The target is a DUF86 domain-containing protein from the Bacteroidota/Chlorobiota group.

Target sequence: MFEEEEESNKVKKSALFIKANEIYVLVSKIASLIPEEDSLLSSFRDIIIEDAFTICSKVAGAYNSDIYEVRMESAVLIRKAALDLKLQYHNLKAFEFREIEYYPLIIGHIEEFRLLFLDWVDTFDETDKLEDEWGLFS

Starting nanobody, numbered straight along the chain: EVQLVESGGGLVQPGGSLRLSCAASGYTSSIFLMGWYRQAPGKGREFVAAITDLGFTAYADSVKGRFTISRDNSKNTVYLQMNSLRAEDTAVYYCAADLGTGELFQYWGQGTQVTVSS

Computed backbone of the complex, before any changes:
């Protein structure tokens, strides 16, 4: 019981999670500038918030896992969310989001996160594999 | 509680340079995001540049290549180096700070006048 809370606090203090949270904070602030009455831009607002949340939630869920497959699956989803978040710049620009000039701040923080992500992936130990009946990690 | 004090404004000829500074007090940690805005007479407040505590920057298209934002995290101070100044850069320049909570930018300075005139 108390060890589970200690591991949760350990994740929250990790550099990887701190940077994921900074992306979420920046995305939330910039998304708040998207006018609610613009239905096209509003859908992109929801997408970028969801991508940023995915990065945070998957880091939180996988950081202390000892299971290679759990770590790698989460890493793939984190990478997808981060790449999608970077690419959303083009949709927001094409649909004339007036505050697009802030978006490079998000892209810069994603790059810093990516460097820490690489360090995290380097800790994955294939000898900690479990059987995968779906054949992805055999 | 966070207070921002701008300095470095003044009168300058077209093509000239100025360096603005903004010191933040009342906060001991590194400020999450700092930036510069400007307001010309009869116009709304306009984004100029921003910089995160990690040093990543963003610029308005109108100033890219001419202005450079930088910061000194140990002093919670942000700078704006303005080169190749033009008459349309004439404005009151405001420093802004964001602690990472709430909506974008919670704290603002009083502004410093930049006038570009021959």
């Amino acid at each position: 019981m108390f060890e589970e809370e200690e591991e949760s606090n350990k994740v929250k203090k990790s550099a990887l999670f701190i940077k994921a949270n900074e992306i979420y904070v920046l995305v939330s602030k910039i998304a708040s500038l998207i006018p609610e009455e613009d239905s096209l831009l509003s859908s992109f607002r929801d997408i970028i918030i969801e991508d940023a949340f995915t990065i945070c939630s998957k880091v939180a869920g996988a950081y202390n896992s000892d299971i290679y497959e759990v770590r790698m699956e989460s890493a793939v989803l984190i990478r997808k969310a981060a790449l999608d978040l970077k690419l959303q710049y083009h949709n927001l620009k094409a649909f004339e989001f007036r505050e697009i000039e802030y978006y490079p701040l998000i892209i810069g923080h994603i790059e810093e996160f990516r460097l820490l992500f690489l360090d995290w992936v380097d800790t994955f130990d294939e000898t900690d594999k479990l059987e995968d009946e779906w054949g992805l990690f055999s | 509680e966070v207070q921002l004090v701008e300095s470095g404004g003044g009168l300058v000829q077209p093509g000239g340079s100025l360096r603005l500074s903004c010191a933040a007090s009342g906060y001991t940690s590194s400020i999450f995001l700092m930036g510069w805005y400007r307001q010309a007479p009869g116009k709304g407040r306009e984004f100029v540049a921003a910089i995160t505590d990690l040093g990543f920057t963003a610029y308005a298209d109108s100033v890219k290549g001419r202005f450079t934002i930088s910061r000194d995290n140990s002093k919670n101070t942000v700078y704006l180096q303005m080169n190749s100044l033009r008459a349309e850069d004439t404005a009151v320049y405001y420093c802004a700070a964001d602690l990472g909570t709430g909506e974008l930018f919670q704290y603002w300075g009083q502004g410093t006048q930049v006038t570009v005139s021959s």

Every structure and binding outcome here is a computed prediction, and none has been measured.

The first mutant is L54S, in the binder's CDR2. Between it and the starting design, the mutant is predicted to be the better binder by far. L54 rests against the target's K19 and H109, whereas S54 hydrogen bonds to target K19 and E112. This patch is polar and charged, so a small hydroxyl probably suits it better than a greasy side chain that cannot hydrogen bond. The mutant becomes the template, meaning the best design so far, on which further edits are made.

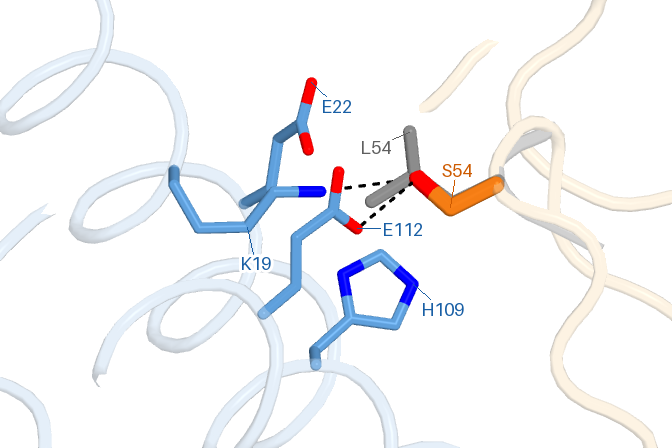
L54S, with the old side chain in gray, the new one in orange, and target K19, E22, H109 and E112 in blue. Throughout, dashed lines are the polar contacts of just the one model drawn; the description keeps to bonds found in a majority of the models.

If you make L33I in CDR1 along with G100L and E103P in CDR3, predicted binding drops sharply. I33 sits against target L105 just as the leucine does. G100 only grazes target V25 and K29, while L100 lies against V25 and forms a backbone hydrogen bond to K29. P103 loses the backbone bond that E103 makes to that lysine.

Nearby, binder F32 trades target V25 for H109, binder F105 reaches target Y102, and a backbone bond to K29 shifts from binder T101 to L99. Replacing a glycine and adding a proline may restrict the loop awkwardly, but these mixed changes identify no single culprit. The template stays as it is.

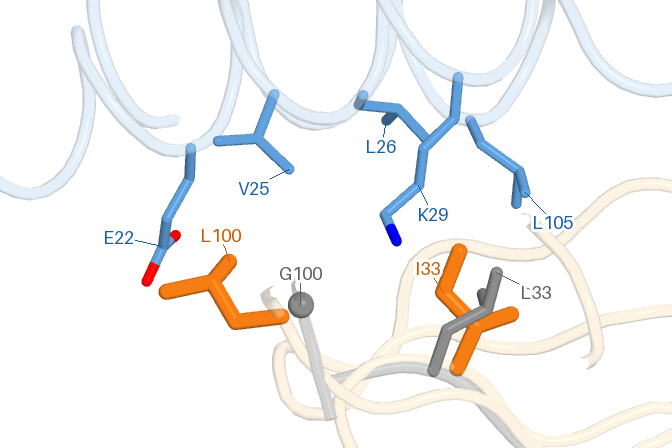
G100L and L33I, shown with target V25, L26, K29 and L105.

The mutant combining L33I, F56V and G100L is predicted to bind better than the template. In CDR2, F56 covers target G108, H109 and E112, and the smaller V56 keeps those contacts while adding target L105. A compact, branched side chain may fit well against the helix where G108 leaves room. Again I33 holds target L105 and L100 gains target V25.

Binder F32 adds target H109, this time without giving up V25, and binder F105 meets target Y102. The L99 backbone bonds to target K29 as T101 and E103 let go of it, and S54 loses its bond to target K19. Evidently L33I and G100L can be part of an improvement, though the difference from the previous mutant could come from adding F56V, omitting E103P, or both. All three edits go into the template.

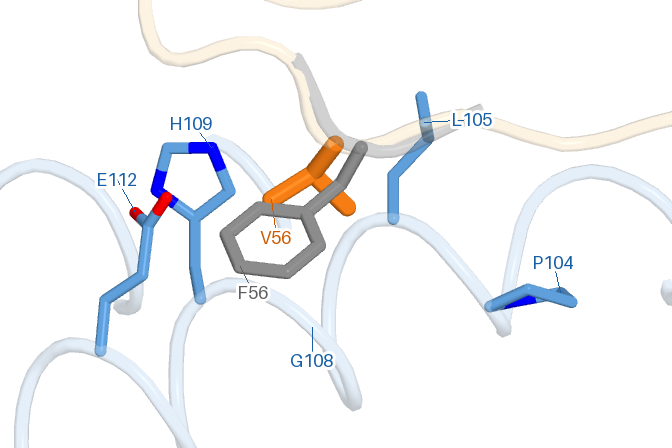
F56V beside target L105, G108, H109 and E112.

Next is L99Y, in CDR3. Neither this mutant nor the template comes out as the better predicted binder. Leucine and tyrosine both hydrogen bond to target K29 through the backbone, which is probably why the side chain matters little. The template keeps L99.

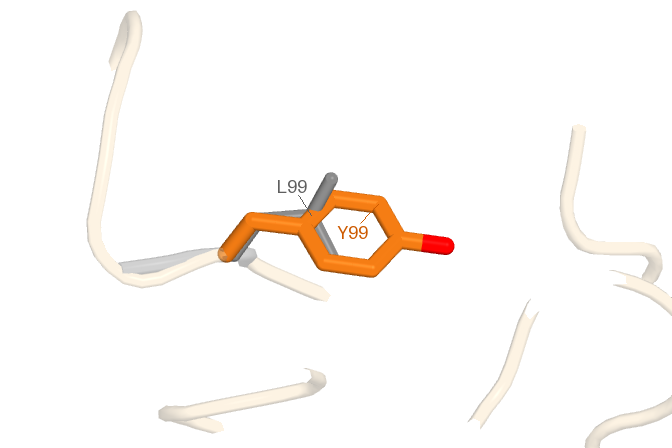
L99Y, with no target residue near enough to draw.

Make S54K and V56R in CDR2, plus E103Q in CDR3, and predicted binding falls a long way. In the template, S54 hydrogen bonds to target H109 and E112, V56 nestles against the same helix, and E103 only brushes target K29. The mutant cannot be placed reliably on the target, so its contacts are unknown. My guess is that two long, positive side chains crowd a site that suits small ones. None of these edits is kept.

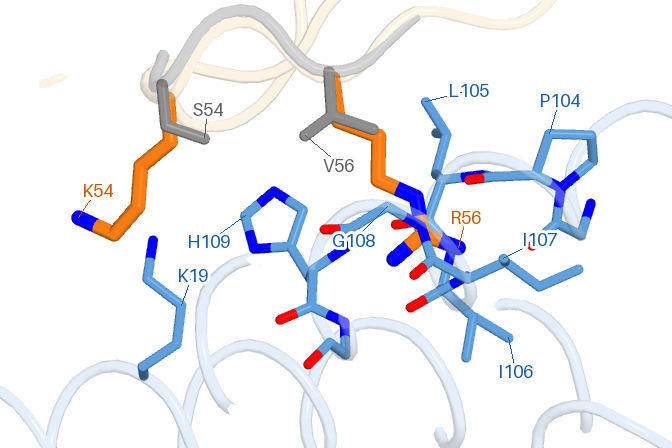
V56R and S54K laid onto the template's pose, with target K19, L105, G108 and H109 among the residues shown.

The CDR3 mutant D98E, L100Q, L104F is predicted to bind much worse. E98 retains the aspartate's salt bridge to target K29. F104 keeps the leucine's contacts with target K29 and Y102 and also reaches target L33. Q100, however, only skims target E22, V25 and K29, where L100 sits firmly on V25. Losing that hydrophobic contact is a plausible cost, though the extra bulk at 98 and 104 could matter too. The template is unchanged.

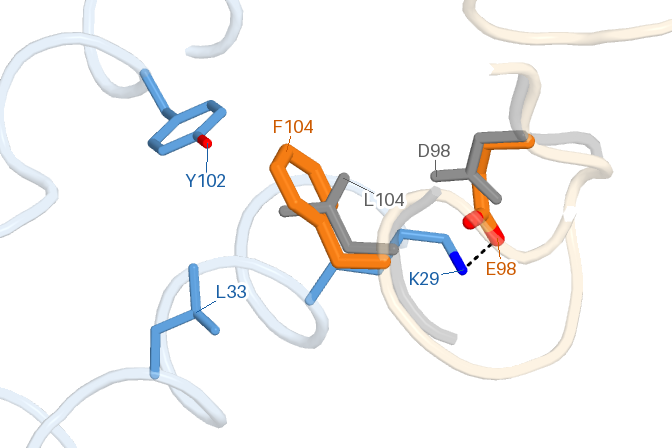
L104F and D98E near target K29, L33 and Y102.

Compare the template with a mutant carrying F32M in CDR1 and D98S and G102V in CDR3, and the template is by far the better predicted binder. The F32 ring spans target E22, V25, L26 and H109. Methionine keeps V25 and L26 and picks up K29, but loses E22 and H109. S98 replaces the salt bridge to target K29 with a hydrogen bond, while V102 preserves the glycine's backbone bond to it. The missing ring and missing charge are both reasonable suspects. The edits are dropped.

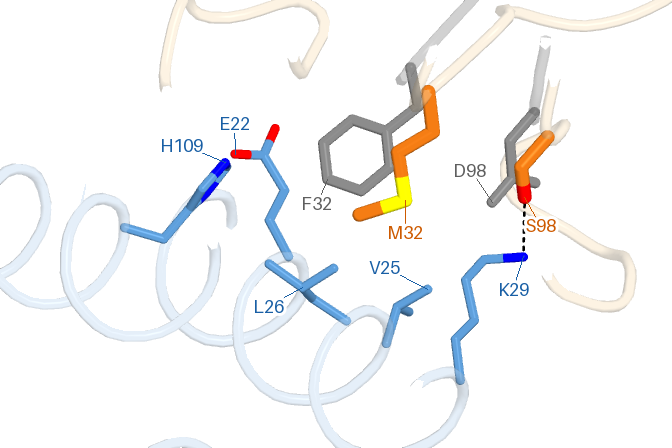
F32M and D98S with target E22, V25, L26, K29 and H109.

If you put S54G, V56E and Y59N into CDR2, modelled binding goes down steeply. No trustworthy complex emerges, so we can only reason from the template. Glycine removes the hydroxyl that bonds to target H109 and E112, and glutamate would put a negative charge near the target's hydrophobic L105 and acidic E112. Y59 has only a glancing contact with target E101, though it might support the nanobody's own structure. The template stands.

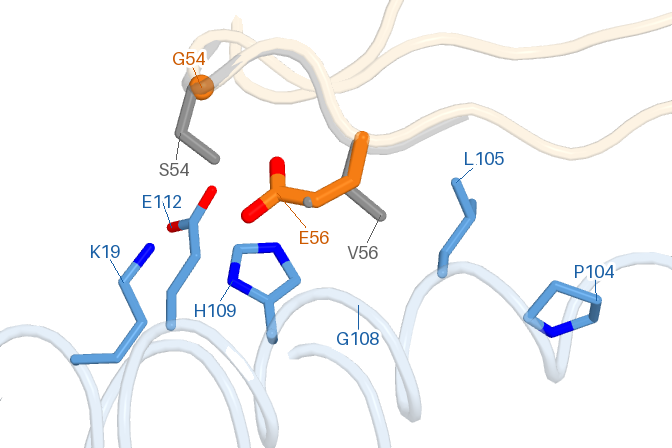
V56E and S54G, shown with target K19, L105, H109 and E112.

The F32N, S54K, L100W mutant, with an edit in each CDR, is expected to bind far worse. Its position on the target is too uncertain to read contacts from. Asparagine removes the ring lying over target V25 and L26, lysine replaces the serine bonded to target H109 and E112, and tryptophan needs more room at V25 than leucine does. Any of these could contribute, and none carries forward.

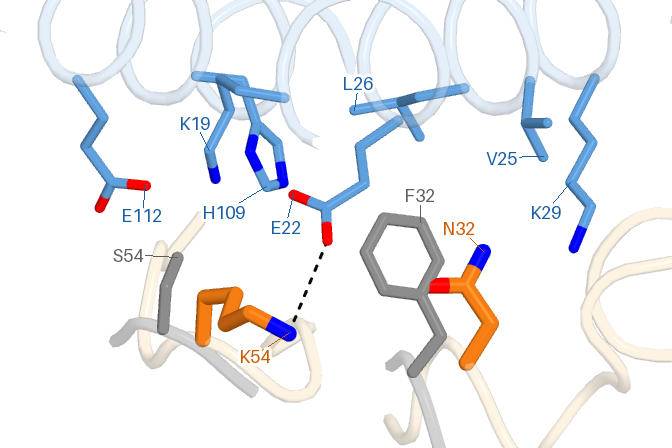
S54K and F32N with target K19, V25, L26, H109 and E112.

Now take L99R, E103P and F105M, all in CDR3. Of this mutant and the template, the better predicted binder is the mutant. R99 keeps the backbone bond to target K29, P103 only brushes that lysine, as E103 does, and M105 gives up the phenylalanine's contact with target Y102 without finding a steady replacement.

The edited residues' contacts therefore don't explain the gain. It may be indirect, since binder I33 now also meets target L26 and K29, and framework Y37 settles against target Y102. E103P has now appeared in both a loss and a gain. Here E103 has no backbone bond to K29 left to lose, which might make proline easier to accept. This mutant becomes the template.

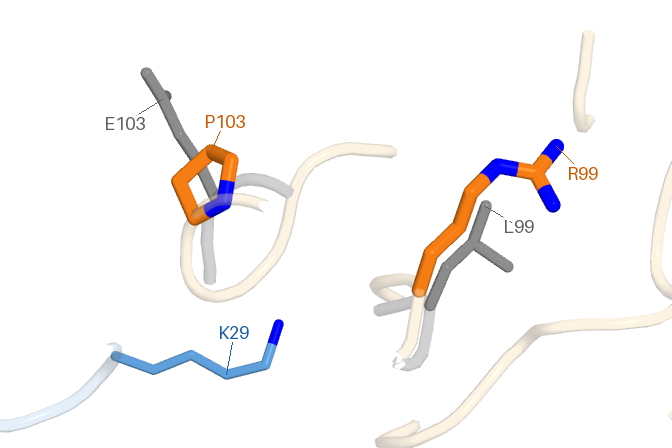
L99R and E103P around target K29.

Introduce V56N in CDR2 with T101W and L104Q in CDR3, and predicted binding drops heavily. There is no dependable structure of the complex. Two hydrophobic residues turn into polar amides: V56, which lies on the target helix around L105 and G108, and L104, which leans on target K29 and Y102. That seems a likely cost, although a bulky tryptophan at 101, where threonine hardly reaches K29, could also disturb the loop. The template is retained.

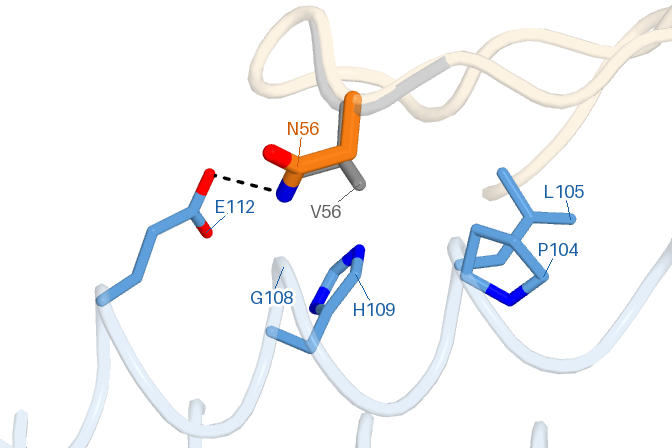
V56N next to target P104, L105, G108, H109 and E112.

The I33F, L100F, T101P mutant binds much worse in the prediction. I33 touches target L26, K29 and L105, but the larger F33 manages only L26. F100 stays on target V25, and P101 loses the threonine's faint contact with K29. Elsewhere, binder F32 comes off target V25, T52 comes off target L105, and S54 loses its bond to target H109. Such scattered losses suggest that the binder sits differently, perhaps because of the ring at 33, though that edit is not tested alone. Nothing is kept.

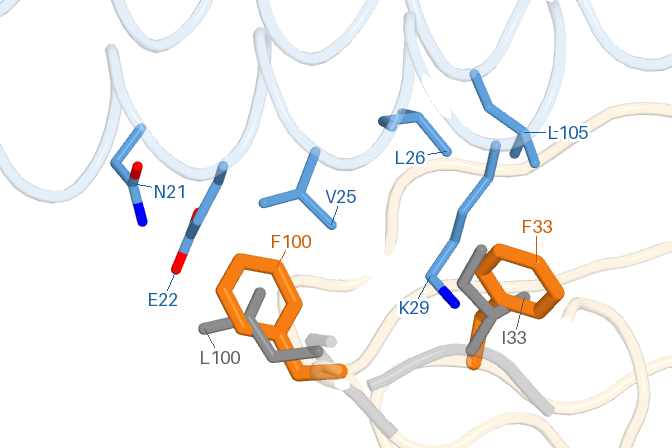
L100F and I33F with target V25, L26, K29 and L105.

Between the template and a mutant with V56G and A58R in CDR2 and G102R in CDR3, the prediction strongly favors the template. The mutant has no well-defined placement on the target. Glycine strips away the side chain at 56, and arginine probably struggles to fit where A58 tucks against target P104 and L105. G102 bonds to target K29 through its backbone, so the effect of arginine there is harder to judge. These edits are discarded.

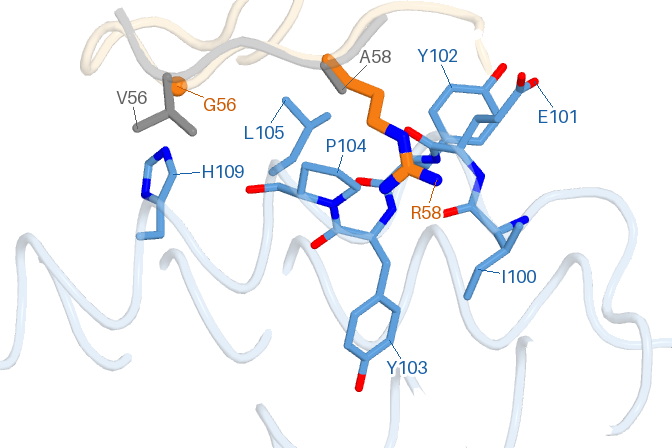
A58R and V56G laid onto the template's pose, near target Y102, P104, L105 and H109.

If you make F32W, D98S and T101S, predicted binding goes down. W32 keeps all the phenylalanine's contacts and adds target K29. S98 again swaps the K29 salt bridge for a hydrogen bond, and S101 stays as marginal as threonine. Binder P103 gains a backbone bond to K29, but I33 loses target L26, K29 and L105. The larger ring may be displacing its neighbor, and the lost charge may also count. The template does not change.

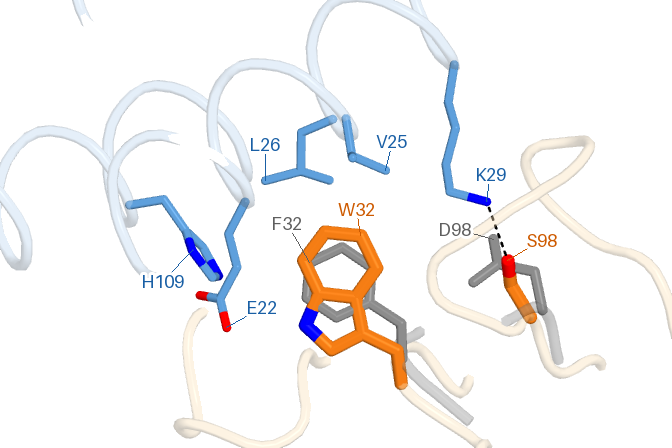
F32W and D98S beside target E22, V25, L26, K29 and H109.

The S54E mutant is predicted to bind far worse. Serine's hydrogen bonds to target H109 and E112 are lost. Glutamate rests against H109 and forms a salt bridge with target K19, but it also lands close to the target's acidic E22 and E112. Binder I33 loses target L26 and K29, and V56 loses target E112. Repulsion and added size probably outweigh the new salt bridge, which is a good reason to check every nearby charge before pairing one. S54 stays.

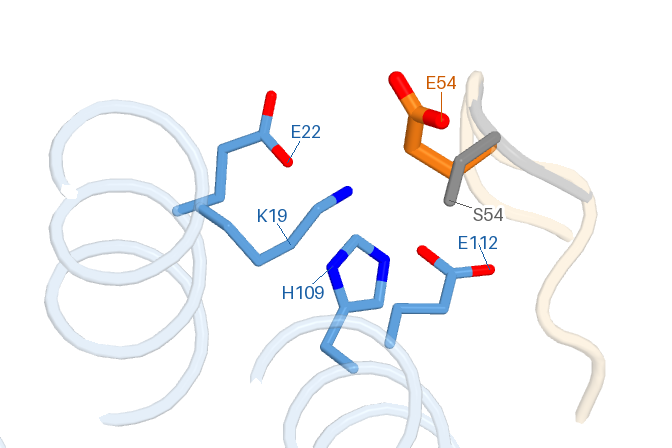
S54E among target K19, E22, H109 and E112.

The best design overall carries L33I, L54S, F56V, L99R, G100L, E103P and F105M. It is predicted to bind far better than the starting nanobody, and its interface is modelled with confidence.

Final sequence: EVQLVESGGGLVQPGGSLRLSCAASGYTSSIFIMGWYRQAPGKGREFVAAITDSGVTAYADSVKGRFTISRDNSKNTVYLQMNSLRAEDTAVYYCAADRLTGPLMQYWGQGTQVTVSS

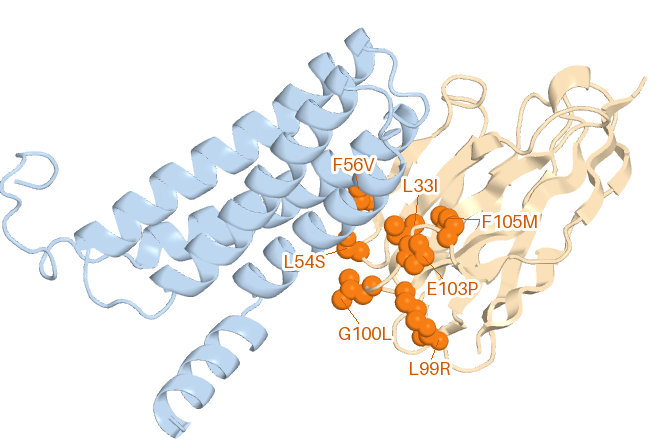
The whole final complex, with the target in pale blue, the binder in pale orange, and side chains that differ from the start as orange spheres.

For this target, the predictions favor small CDR2 side chains against the helix running from target P104 to E112. The clearest case is serine at binder 54, which bonds to target H109 and E112 and beats both leucine and glutamate in single edits. Beside it, T52, V56 and A58 give compact contacts around target L105. In CDR1, the favored pair is F32 over target E22, V25, L26 and H109, with an aliphatic residue such as I33 reaching target L26 and L105. Framework Y37 and F47 engage target Y102, though neither is varied.

In CDR3, the predictions favor surrounding target K29 with a salt bridge from D98, backbone bonds from 99 and 102, and hydrophobic contact from L104, while L100 covers target V25. The side chain at 99 appears fairly free to vary.

They disfavor long or charged residues at binder 54, 56 and 58, polar replacements at 32, 56, 100 and 104, bulkier side chains at 32 and 33, and loss of the charge at 98. Apart from the single edits at 54 and 99, these preferences come from combined edits, so treat them as leads to test one at a time.